# Antibody Fv mutants against a Bacillota cupin domain

The target is a cupin domain from Bacillota: MVVKLNNMEKQVRSELKGGKGDIHFLNCVSKDTIPNCRLLSYMTIPPEGSIGEHEHVEETECYVIKSGKGVVIDNGKKIDISAGDVVITGNGDVHSVINTENEDLEILAFIVLN

The starting Fv, numbered sequentially along its heavy (HC) and light (LC) chains: VH: QVQLQESGPGLVKPSETLSLTCTVSGFSGNRGLRHWVRQAPGKGLEWLGVIRRNGKTNYNTPFTSRLTISVDTSKNQFSLKLSSVTAADTAVYYCARTDDDDGEHWGQGTLVTVSS VL: EIVLTQSPDFQSVTPKEKVTITCRASQSVYFVLHWYQQKPDQSPKLLIKHANTLESGIPSRFSGSGSGTDFTLTINSLEAEDAATYYCQQRLELPRTFGQGTKLEIK

Predicted starting complex, target first:
């Protein structure tokens, strides 16, 4: 099965998780396409955009940073991120993501159910 | 509507433990971050710490040896204990909750006086 | 720890004036700075999120600007009920910290 980029569902989430700005999603698959995976999406965080502080329970979220730079607040600790980095959050841990640059922060995100 | 209310003794003797409880109403469940903030008379706001639903805490540096924050999700409550208090701990204590769906809510605050 | 320094500490103001309060951070907090209003005997009330986003229900005479280390809260036409103490807060990292406060009084 191949999902073409032009056929992916587009979605815009404003102030996602209490963050700033509009987060642009390309949803790569519908639910139930991949067993135990409830989300697989490209996310674009614009300059001065963020995903607010939130927790993951009975699941693990993974961000693969495709391009750009930013910071992750990982349980209250600021950690710089850049292209190639991987952020993993689960087991009730809390994180937020902030684009610190004047270019888009592009992330491949997926969530695995525990 | 989500509401928070602090409760506990208003007077605590030096060297004893200050103990407060925050009751959350208008919401059921254990989502969100739960904070304690205080304000000494005539002074600014001071963040004390936070507890998450998984029980993990972060405390402001001056309080790491004296502060305990705990949560009782079955009663929709979270608590503050500050040991070995002095007159410097006299303040209005606020509880606050932040959540990605419900926003931010503060209690009305309760004055705790540390005096002999 | 990120220290926030507000200016001025106190200002006596006249209704309908434009009022400006500044907050300087000891290191960059990017846009992750919030503004609170506190009236006597009340809990703090969130006014502005993320430097410049007005919280729901807050009058449009309030605005915020800045990024990095320098931030400004503006009240464009002061009303009598705006007499209060104003605090900036950074939420970039723990511990969360507040500025020392700016008290506005009506002349």
């Amino acid at each position: 099965m191949v999902v073409k980029l032009n056929n992916m569902e587009k979605q815009v989430r404003s102030e996602l998780k209490g963050g700033k700005g509009d987060i642009h999603f390309l949803n790569c698959v519908s639910k139930d396409t991949i067993p135990n995976c409830r989300l697989l999406s490209y996310m674009t965080i614009p300059p001065e955009g963020s995903i607010g502080e939130h927790e993951h329970v009975e699941e693990t979220e993974c961000y693969v940073i495709k391009s750009g730079k930013g910071v992750v607040i990982d349980n209250g600790k600021k950690i710089d991120i850049s292209a190639g980095d991987v952020v993993i959050t689960g087991n009730g841990d809390v994180h937020s993501v902030i684009n610190t640059e004047n270019e888009d922060l592009e992330i491949l995100a997926f969530i695995v159910l525990n | 509507q989500v509401q928070l209310q602090e409760s506990g003794p208003g007077l605590v003797k030096p060297s004893e433990t200050l103990s407060l409880t925050c009751t959350v109403s208008g919401f059921s469940g254990n989502r969100g971050l739960r904070h304690w903030v205080r304000q000494a008379p005539g002074k600014g706001l001071e963040w004390l710490g936070v507890i998450r639903r998984n029980g993990k805490t972060n405390y402001n540096t001056p309080f790491t040896s004296r502060l305990t924050i705990s949560v009782d999700t079955s009663k929709n409550q979270f608590s503050l204990k500050l040991s070995s208090v002095t007159a410097a701990d006299t303040a209005v204590y606020y509880c606050a909750r932040t959540d990605d769906d419900d926003g931010e809510h503060w209690g009305q605050g309760t004055l705790v006086t540390v005096s002999s | 720890e990120i220290v926030l320094t507000q200016s001025p500490d106190f200002q006596s103001v006249t209704p309908k004036e434009k009022v400006t309060i500044t907050c300087r951070a000891s290191q960059s907090v990017y846009f992750v700075l919030h503004w609170y209003q506190q009236k006597p005997d009340q809990s703090p009330k969130l006014l502005i999120k993320h430097a410049n986003t007005l919280e729901s229900g807050i009058p449009s005479r309030f605005s915020g600007s800045g990024s990095g280390t320098d931030f400004t809260l503006t009240i464009n036409s002061l009303e009598a009920e705006d007499a209060a103490t104003y605090y900036c807060q950074q939420r970039l990292e723990l511990p969360r910290t507040f500025g020392q406060g700016t008290k506005l009084e009506i002349k």

All structures and effects on binding described here are computed predictions, not measurements.

## HC R53M

Problem. HC Arg53 forms a salt bridge with target Glu55 and lies against Val57. What happens with methionine?

Solution. Predicted binding is about the same, so the start remains the running best. Methionine touches both target residues, which suggests that the charge is dispensable.

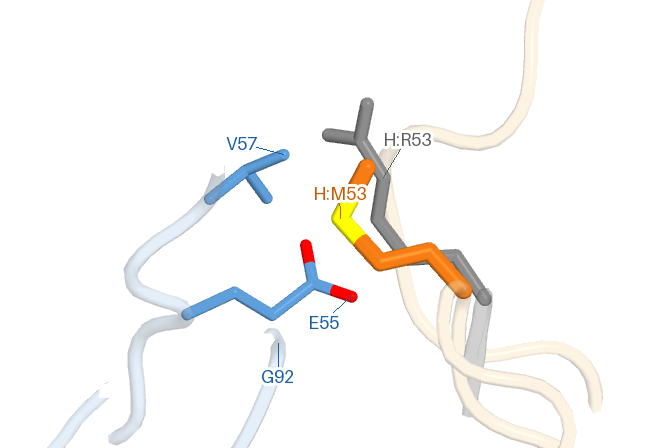
HC R53M near target Glu55 and Val57, with the old side chain gray, the new one orange and target residues blue. Each close-up shows one of several predicted models, with close polar atoms joined by dashes; the discussion ignores those that don't recur across predictions.

## LC F31D

Problem. LC Phe31 nestles among target Lys20, Glu48, Gly49, Ser50 and Ile98. How does aspartate fare?

Solution. The mutant is predicted to bind far worse and is dropped. It cannot be placed reliably, probably because a broad nonpolar ring gives way to a negative charge near target Glu48.

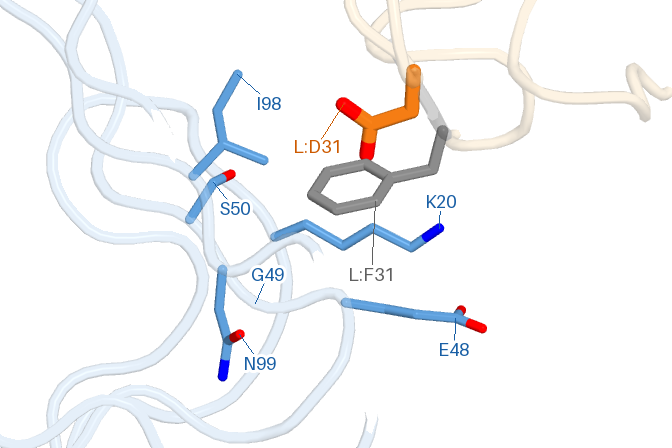
LC F31D among target Lys20, Glu48, Ser50 and Ile98.

## HC K56E and LC V32Y

Problem. HC Lys56 pairs with target Asp93, and LC Val32 touches target Ile98. What do glutamate and tyrosine do?

Solution. Predicted to bind worse, the pair is discarded. LC Tyr32 hydrogen-bonds to target Ser50, but the Asp93 salt bridge disappears and LC Phe31 loses target Glu48 and Gly49. Charge reversal or crowding could be responsible.

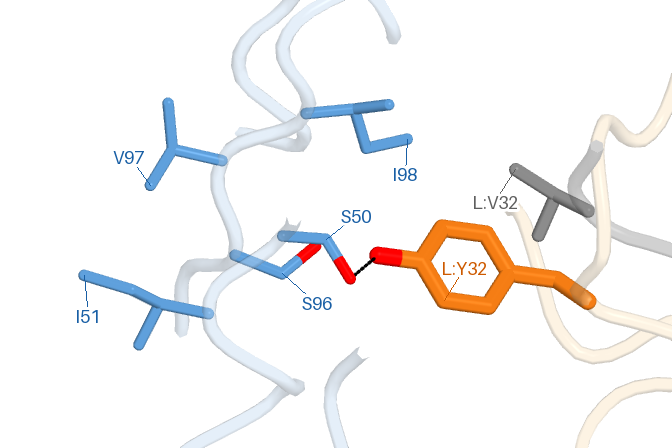
LC V32Y beside target Ser50 and Ile98.

## HC G32N/N58L

Problem. HC Gly32 grazes target Glu55, and HC Asn58 grazes target Asn75. What follows from asparagine and leucine?

Solution. This mutant is predicted to bind worse and is set aside. HC Leu58 makes no lasting contact. HC Arg31 gains bonds to target Glu55 and Glu59 but nears Arg38, whose repulsion may offset them.

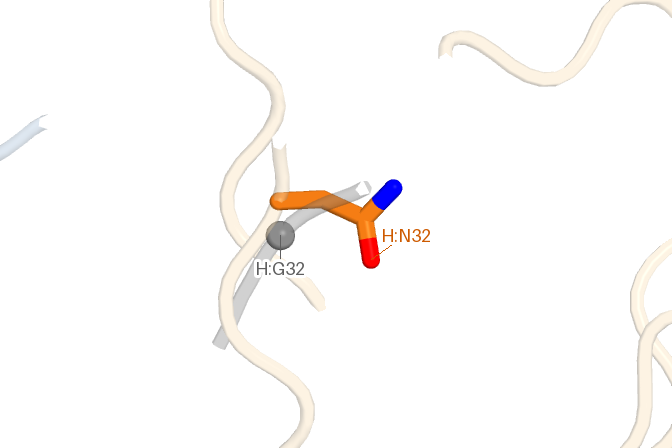
HC G32N, with no target residue close enough to draw.

## HC R52K

Problem. HC Arg52 hydrogen-bonds to the target's Asn75 backbone and rests on Val94. How does lysine compare?

Solution. Predicted binding hardly changes, and arginine stays. Lysine also bonds to target Asn75 and reaches Val94, so either long, basic side chain seems to serve.

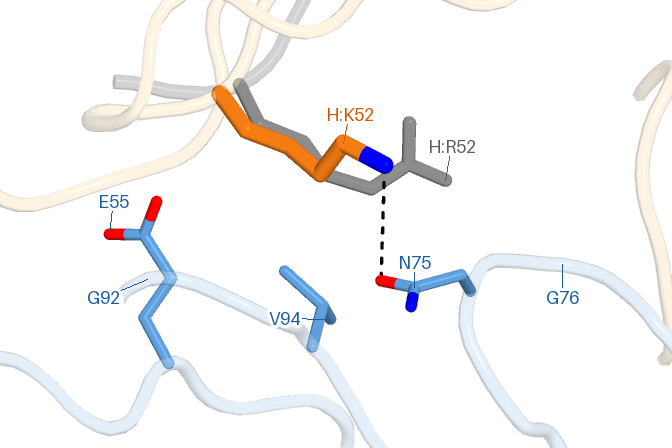
HC R52K near target Asn75 and Val94.

## HC G32K and LC E93W

Problem. HC Gly32 brushes target Glu55, while LC Glu93 brushes target Gly76 and Lys78. What do lysine and tryptophan bring?

Solution. The result is predicted to bind far worse, and neither is kept. LC Trp93 covers target Ile73, Gly76 and Lys78, but HC Lys32 finds no steady partner. The second heavy-chain loop loses contacts with target Val57, Gly92 and Asp93, possibly outweighing the new packing.

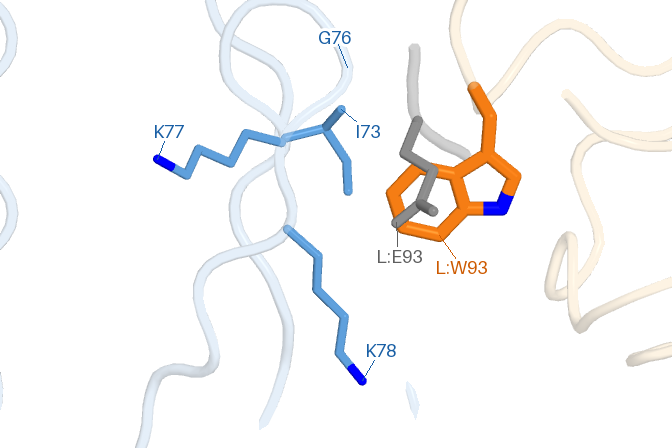
LC E93W beside target Ile73, Gly76 and Lys78.

## LC R96N

Problem. LC Arg96 forms a salt bridge with target Glu53. What is the effect of asparagine?

Solution. The mutant is predicted to bind better and becomes the running best. LC Asn96 has no stable contact, LC Glu93 now pairs with target Lys78, and LC Leu92 leaves target Ile73. This trade does not clearly explain the gain.

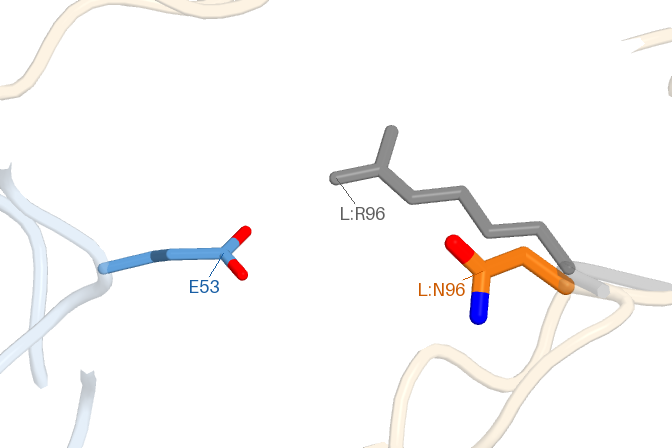
LC R96N near target Glu53.

## LC V32F/N52D

Problem. LC Val32 touches target Ile98, and LC Asn52 hydrogen-bonds to target Lys20. How do phenylalanine and aspartate fare?

Solution. With both, the Fv is predicted to bind far worse, so they are dropped. No reliable complex emerges. A ring at LC 32 may crowd LC Phe31, as tyrosine may have done, but neither ring is tested alone.

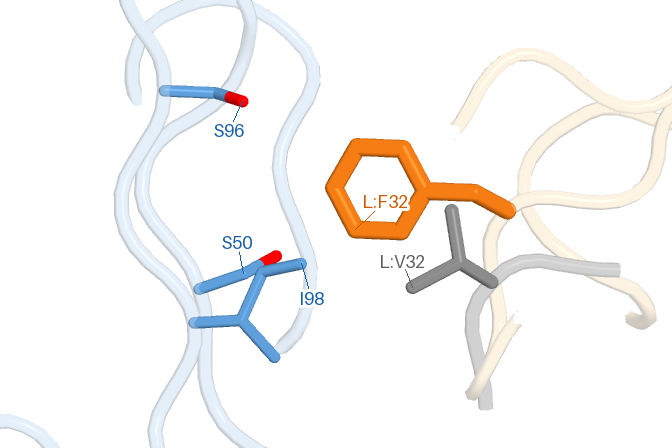
LC V32F beside target Ser50, Ser96 and Ile98.

## HC K56D and LC F31W

Problem. HC Lys56 pairs with target Asp93, and LC Phe31 covers the target patch around Gly49 and Ile98. What happens with aspartate and tryptophan?

Solution. This pair is predicted to bind far worse and is discarded. Its placement is uncertain. Repulsion from target Asp93 and an oversized ring are both plausible causes.

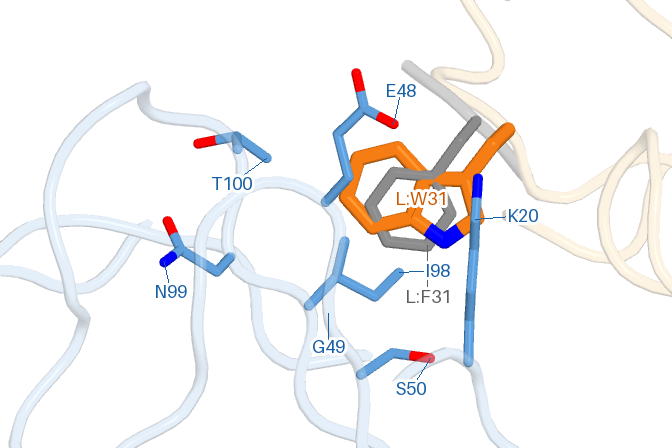
LC F31W among target Lys20, Glu48, Gly49 and Ile98.

## HC N54T

Problem. In the running best, HC Asn54 hydrogen-bonds to the target's Asp93 and its Asn91 and Gly92 backbone. How does threonine compare?

Solution. The mutant is predicted to bind far worse, so asparagine stays. Threonine touches target Gly92 but makes none of those bonds, and HC Arg52 loses its bond to the target's Asn75 backbone. A short, branched alcohol apparently cannot replace the amide.

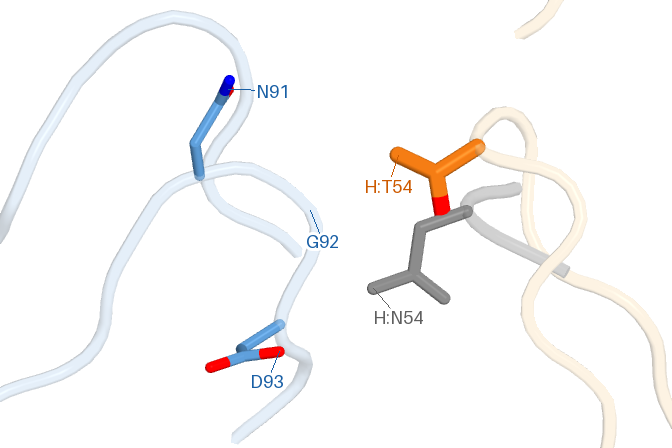
HC N54T beside target Asn91, Gly92 and Asp93.

## HC R53Y/D100E

Problem. HC Arg53 contacts target Glu55 and Val57, while HC Asp100 pairs with target Lys17 and touches His54. What do tyrosine and glutamate do?

Solution. Predicted binding stays level, and neither is adopted. HC Tyr53 keeps only target Val57. HC Glu100 nears the like-charged target Glu55 but preserves aspartate's contacts, which may explain the tolerance.

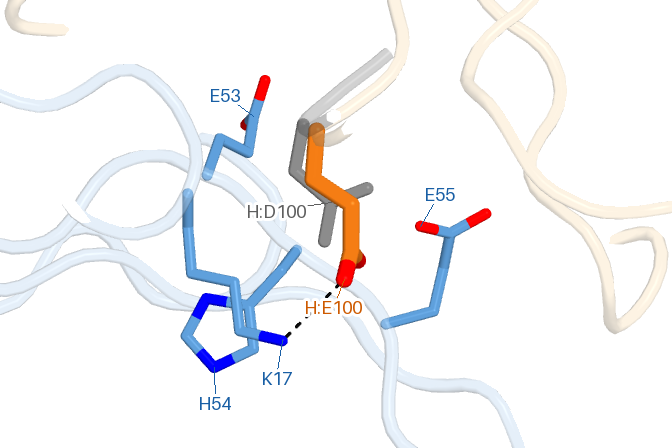
HC D100E near target Lys17, His54 and Glu55.

## HC D101E and LC L94D

Problem. HC Asp101 has no steady partner, and LC Leu94 rests on target Gly76. What follows from glutamate and aspartate?

Solution. Predicted to bind better, this mutant becomes the running best. LC Asp94 makes a backbone-to-backbone hydrogen bond with target Gly76, and HC Asn58 bonds to the target's Asn75 backbone, although salt bridges to target Glu15 and Lys78 lapse. HC Glu101 remains unengaged. A closer fit to the target's Asn75 loop may help, but neither mutation can be credited alone.

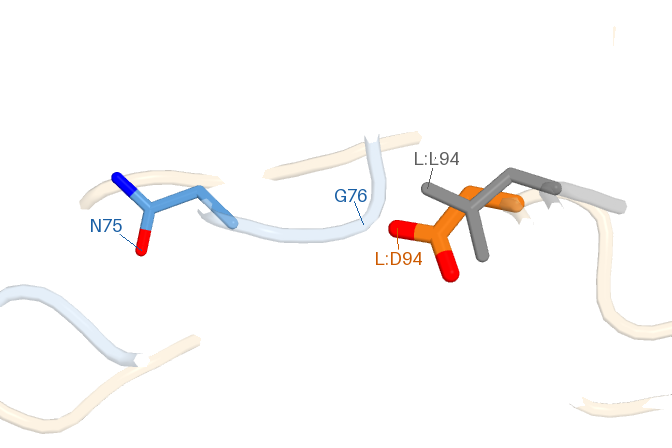
LC L94D beside target Asn75 and Gly76.

## HC N54G and LC F31W

Problem. HC Asn54 bonds to target Asn91, Gly92 and Asp93, and LC Phe31 lies on the target patch containing Ser50. How do glycine and tryptophan fare?

Solution. The combination is predicted to bind far worse and is dropped. HC Gly54 loses contact, HC Arg52 loses its bonds to target Asn75, and LC Trp31 misses target Ser50. Losing the amide probably matters, as with threonine, though the larger ring may contribute.

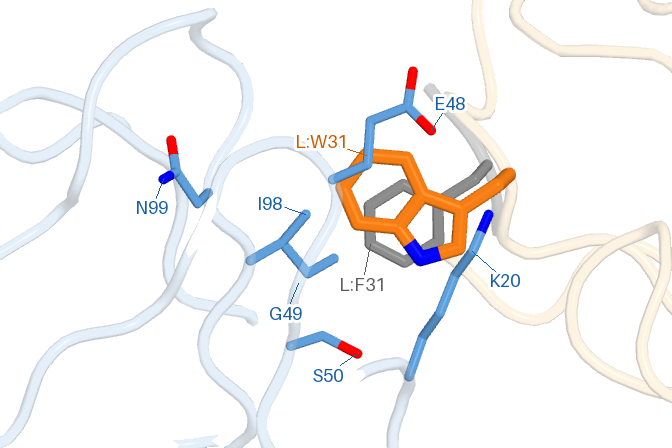
LC F31W among target Lys20, Glu48, Ser50 and Ile98.

## LC E93Q

Problem. LC Glu93 only skims target Gly76 and Lys78. What does neutral glutamine do?

Solution. Predicted binding is essentially unchanged, and glutamate stays. Glutamine skims the same residues, suggesting that this charge matters little.

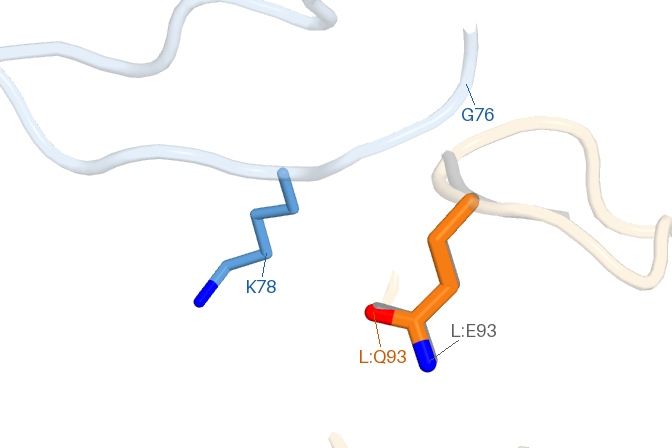
LC E93Q near target Gly76 and Lys78.

## HC R52T

Problem. HC Arg52 hydrogen-bonds to target Asn75 and leans on Val94. What happens with threonine?

Solution. This mutant is predicted to bind far worse, so arginine remains. Threonine makes only glancing contacts, and HC Asn54 loses its hold on target Asn91 and Gly92. Unlike lysine, threonine seems too short to anchor the loop.

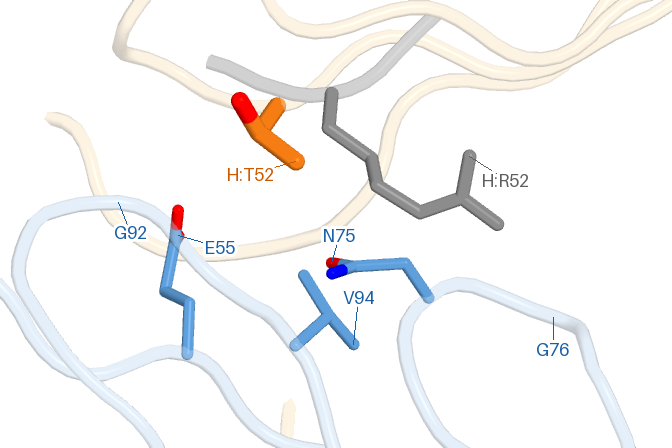
HC R52T near target Asn75, Gly92 and Val94.

## HC D100G and LC N96R

Problem. HC Asp100 pairs with target Lys17 and touches His54, while LC Asn96 lacks a steady partner. What do glycine and a restored arginine do?

Solution. The mutant is predicted to bind better and takes over as the running best. The HC Gly100 backbone bonds to the backbone of target Gly18 and Glu53, HC Glu101 inherits the Lys17 salt bridge, and LC Arg96 again pairs with target Glu53. Glycine may let the loop settle closer. Since removing LC Arg96 is favored earlier, its value may depend on its neighbors.

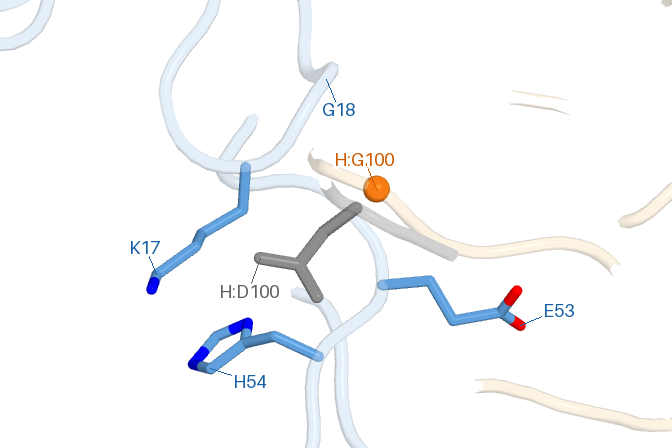
HC D100G among target Lys17, Gly18, Glu53 and His54.

## HC R53N/N54P

Problem. HC Arg53 contacts target Glu55 and Val57, and HC Asn54 bonds to target Asn91, Gly92 and Asp93. How do asparagine and proline compare?

Solution. The pair is predicted to bind worse and is not kept. HC Asn53 touches only target Glu55, and HC Pro54 only target Gly92. Proline cannot donate hydrogen bonds, which probably contributes.

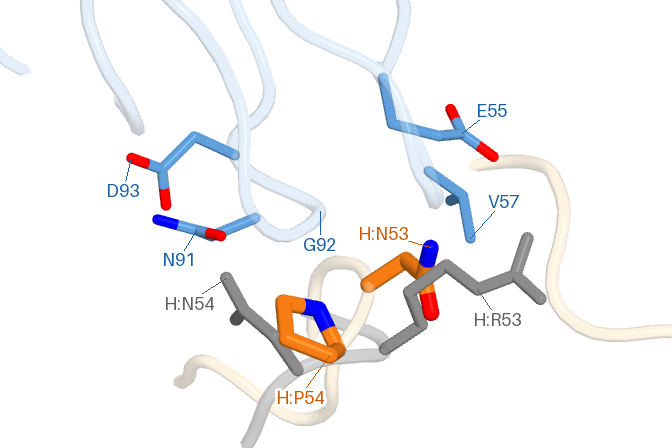
HC R53N/N54P near target Glu55, Val57, Asn91, Gly92 and Asp93.

## HC R53K

Problem. HC Arg53 pairs with target Glu55 and touches Val57. What is the effect of lysine?

Solution. The mutant is predicted to bind about equally well, and the running best stands. Lysine scarcely reaches target Glu55, again suggesting a dispensable salt bridge.

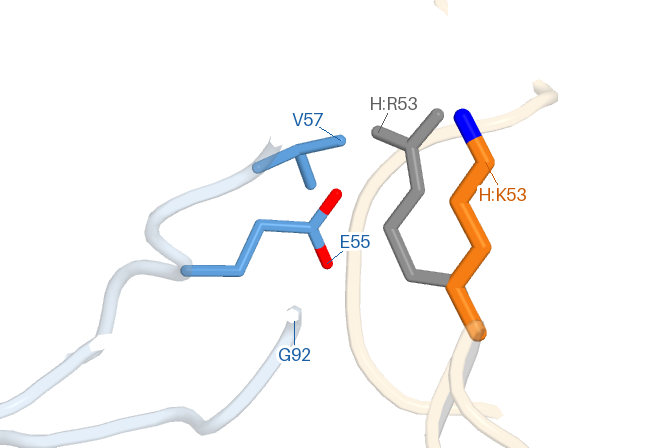
HC R53K near target Glu55 and Val57.

## HC D100G/D101E and LC L94D

The overall best carries these mutations and is predicted to bind far better than the start: VH: QVQLQESGPGLVKPSETLSLTCTVSGFSGNRGLRHWVRQAPGKGLEWLGVIRRNGKTNYNTPFTSRLTISVDTSKNQFSLKLSSVTAADTAVYYCARTDGEDGEHWGQGTLVTVSS VL: EIVLTQSPDFQSVTPKEKVTITCRASQSVYFVLHWYQQKPDQSPKLLIKHANTLESGIPSRFSGSGSGTDFTLTINSLEAEDAATYYCQQRLEDPRTFGQGTKLEIK

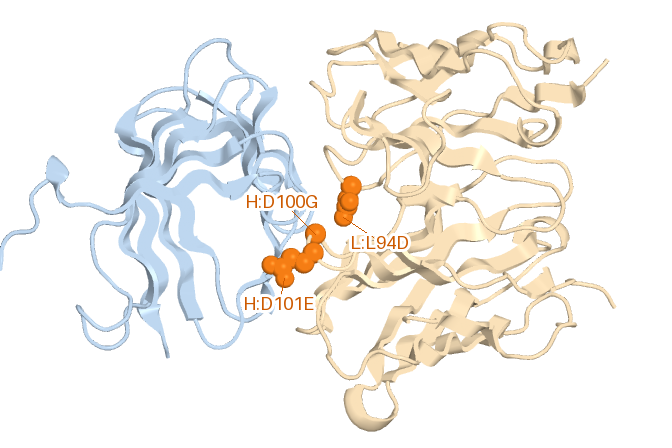
The final complex, with the target pale blue, the binder pale orange and side chains that differ from the start as orange spheres.

The predictions favor a long, basic side chain at HC 52 to reach target Asn75 and Val94, asparagine at HC 54 to bond with target Asn91 through Asp93, and phenylalanine at LC 31 against the target patch around Ile98.

On the less direct evidence of combined mutations, they also favor HC Lys56 opposite target Asp93, a compact LC Val32, LC Asp94 at target Gly76, and HC Gly100 against the target backbone, with HC Glu101 pairing with target Lys17. HC 53 tolerates several side chains, LC 93 accepts glutamine, and the preference at LC 96 appears to depend on context.

The predictions argue against threonine at HC 52, losing the amide at HC 54 and aspartate at LC 31. Acids at HC 56, larger residues at HC 32, rings at LC 32 and tryptophan at LC 31 or 93 also look best avoided, although each appears only alongside another mutation.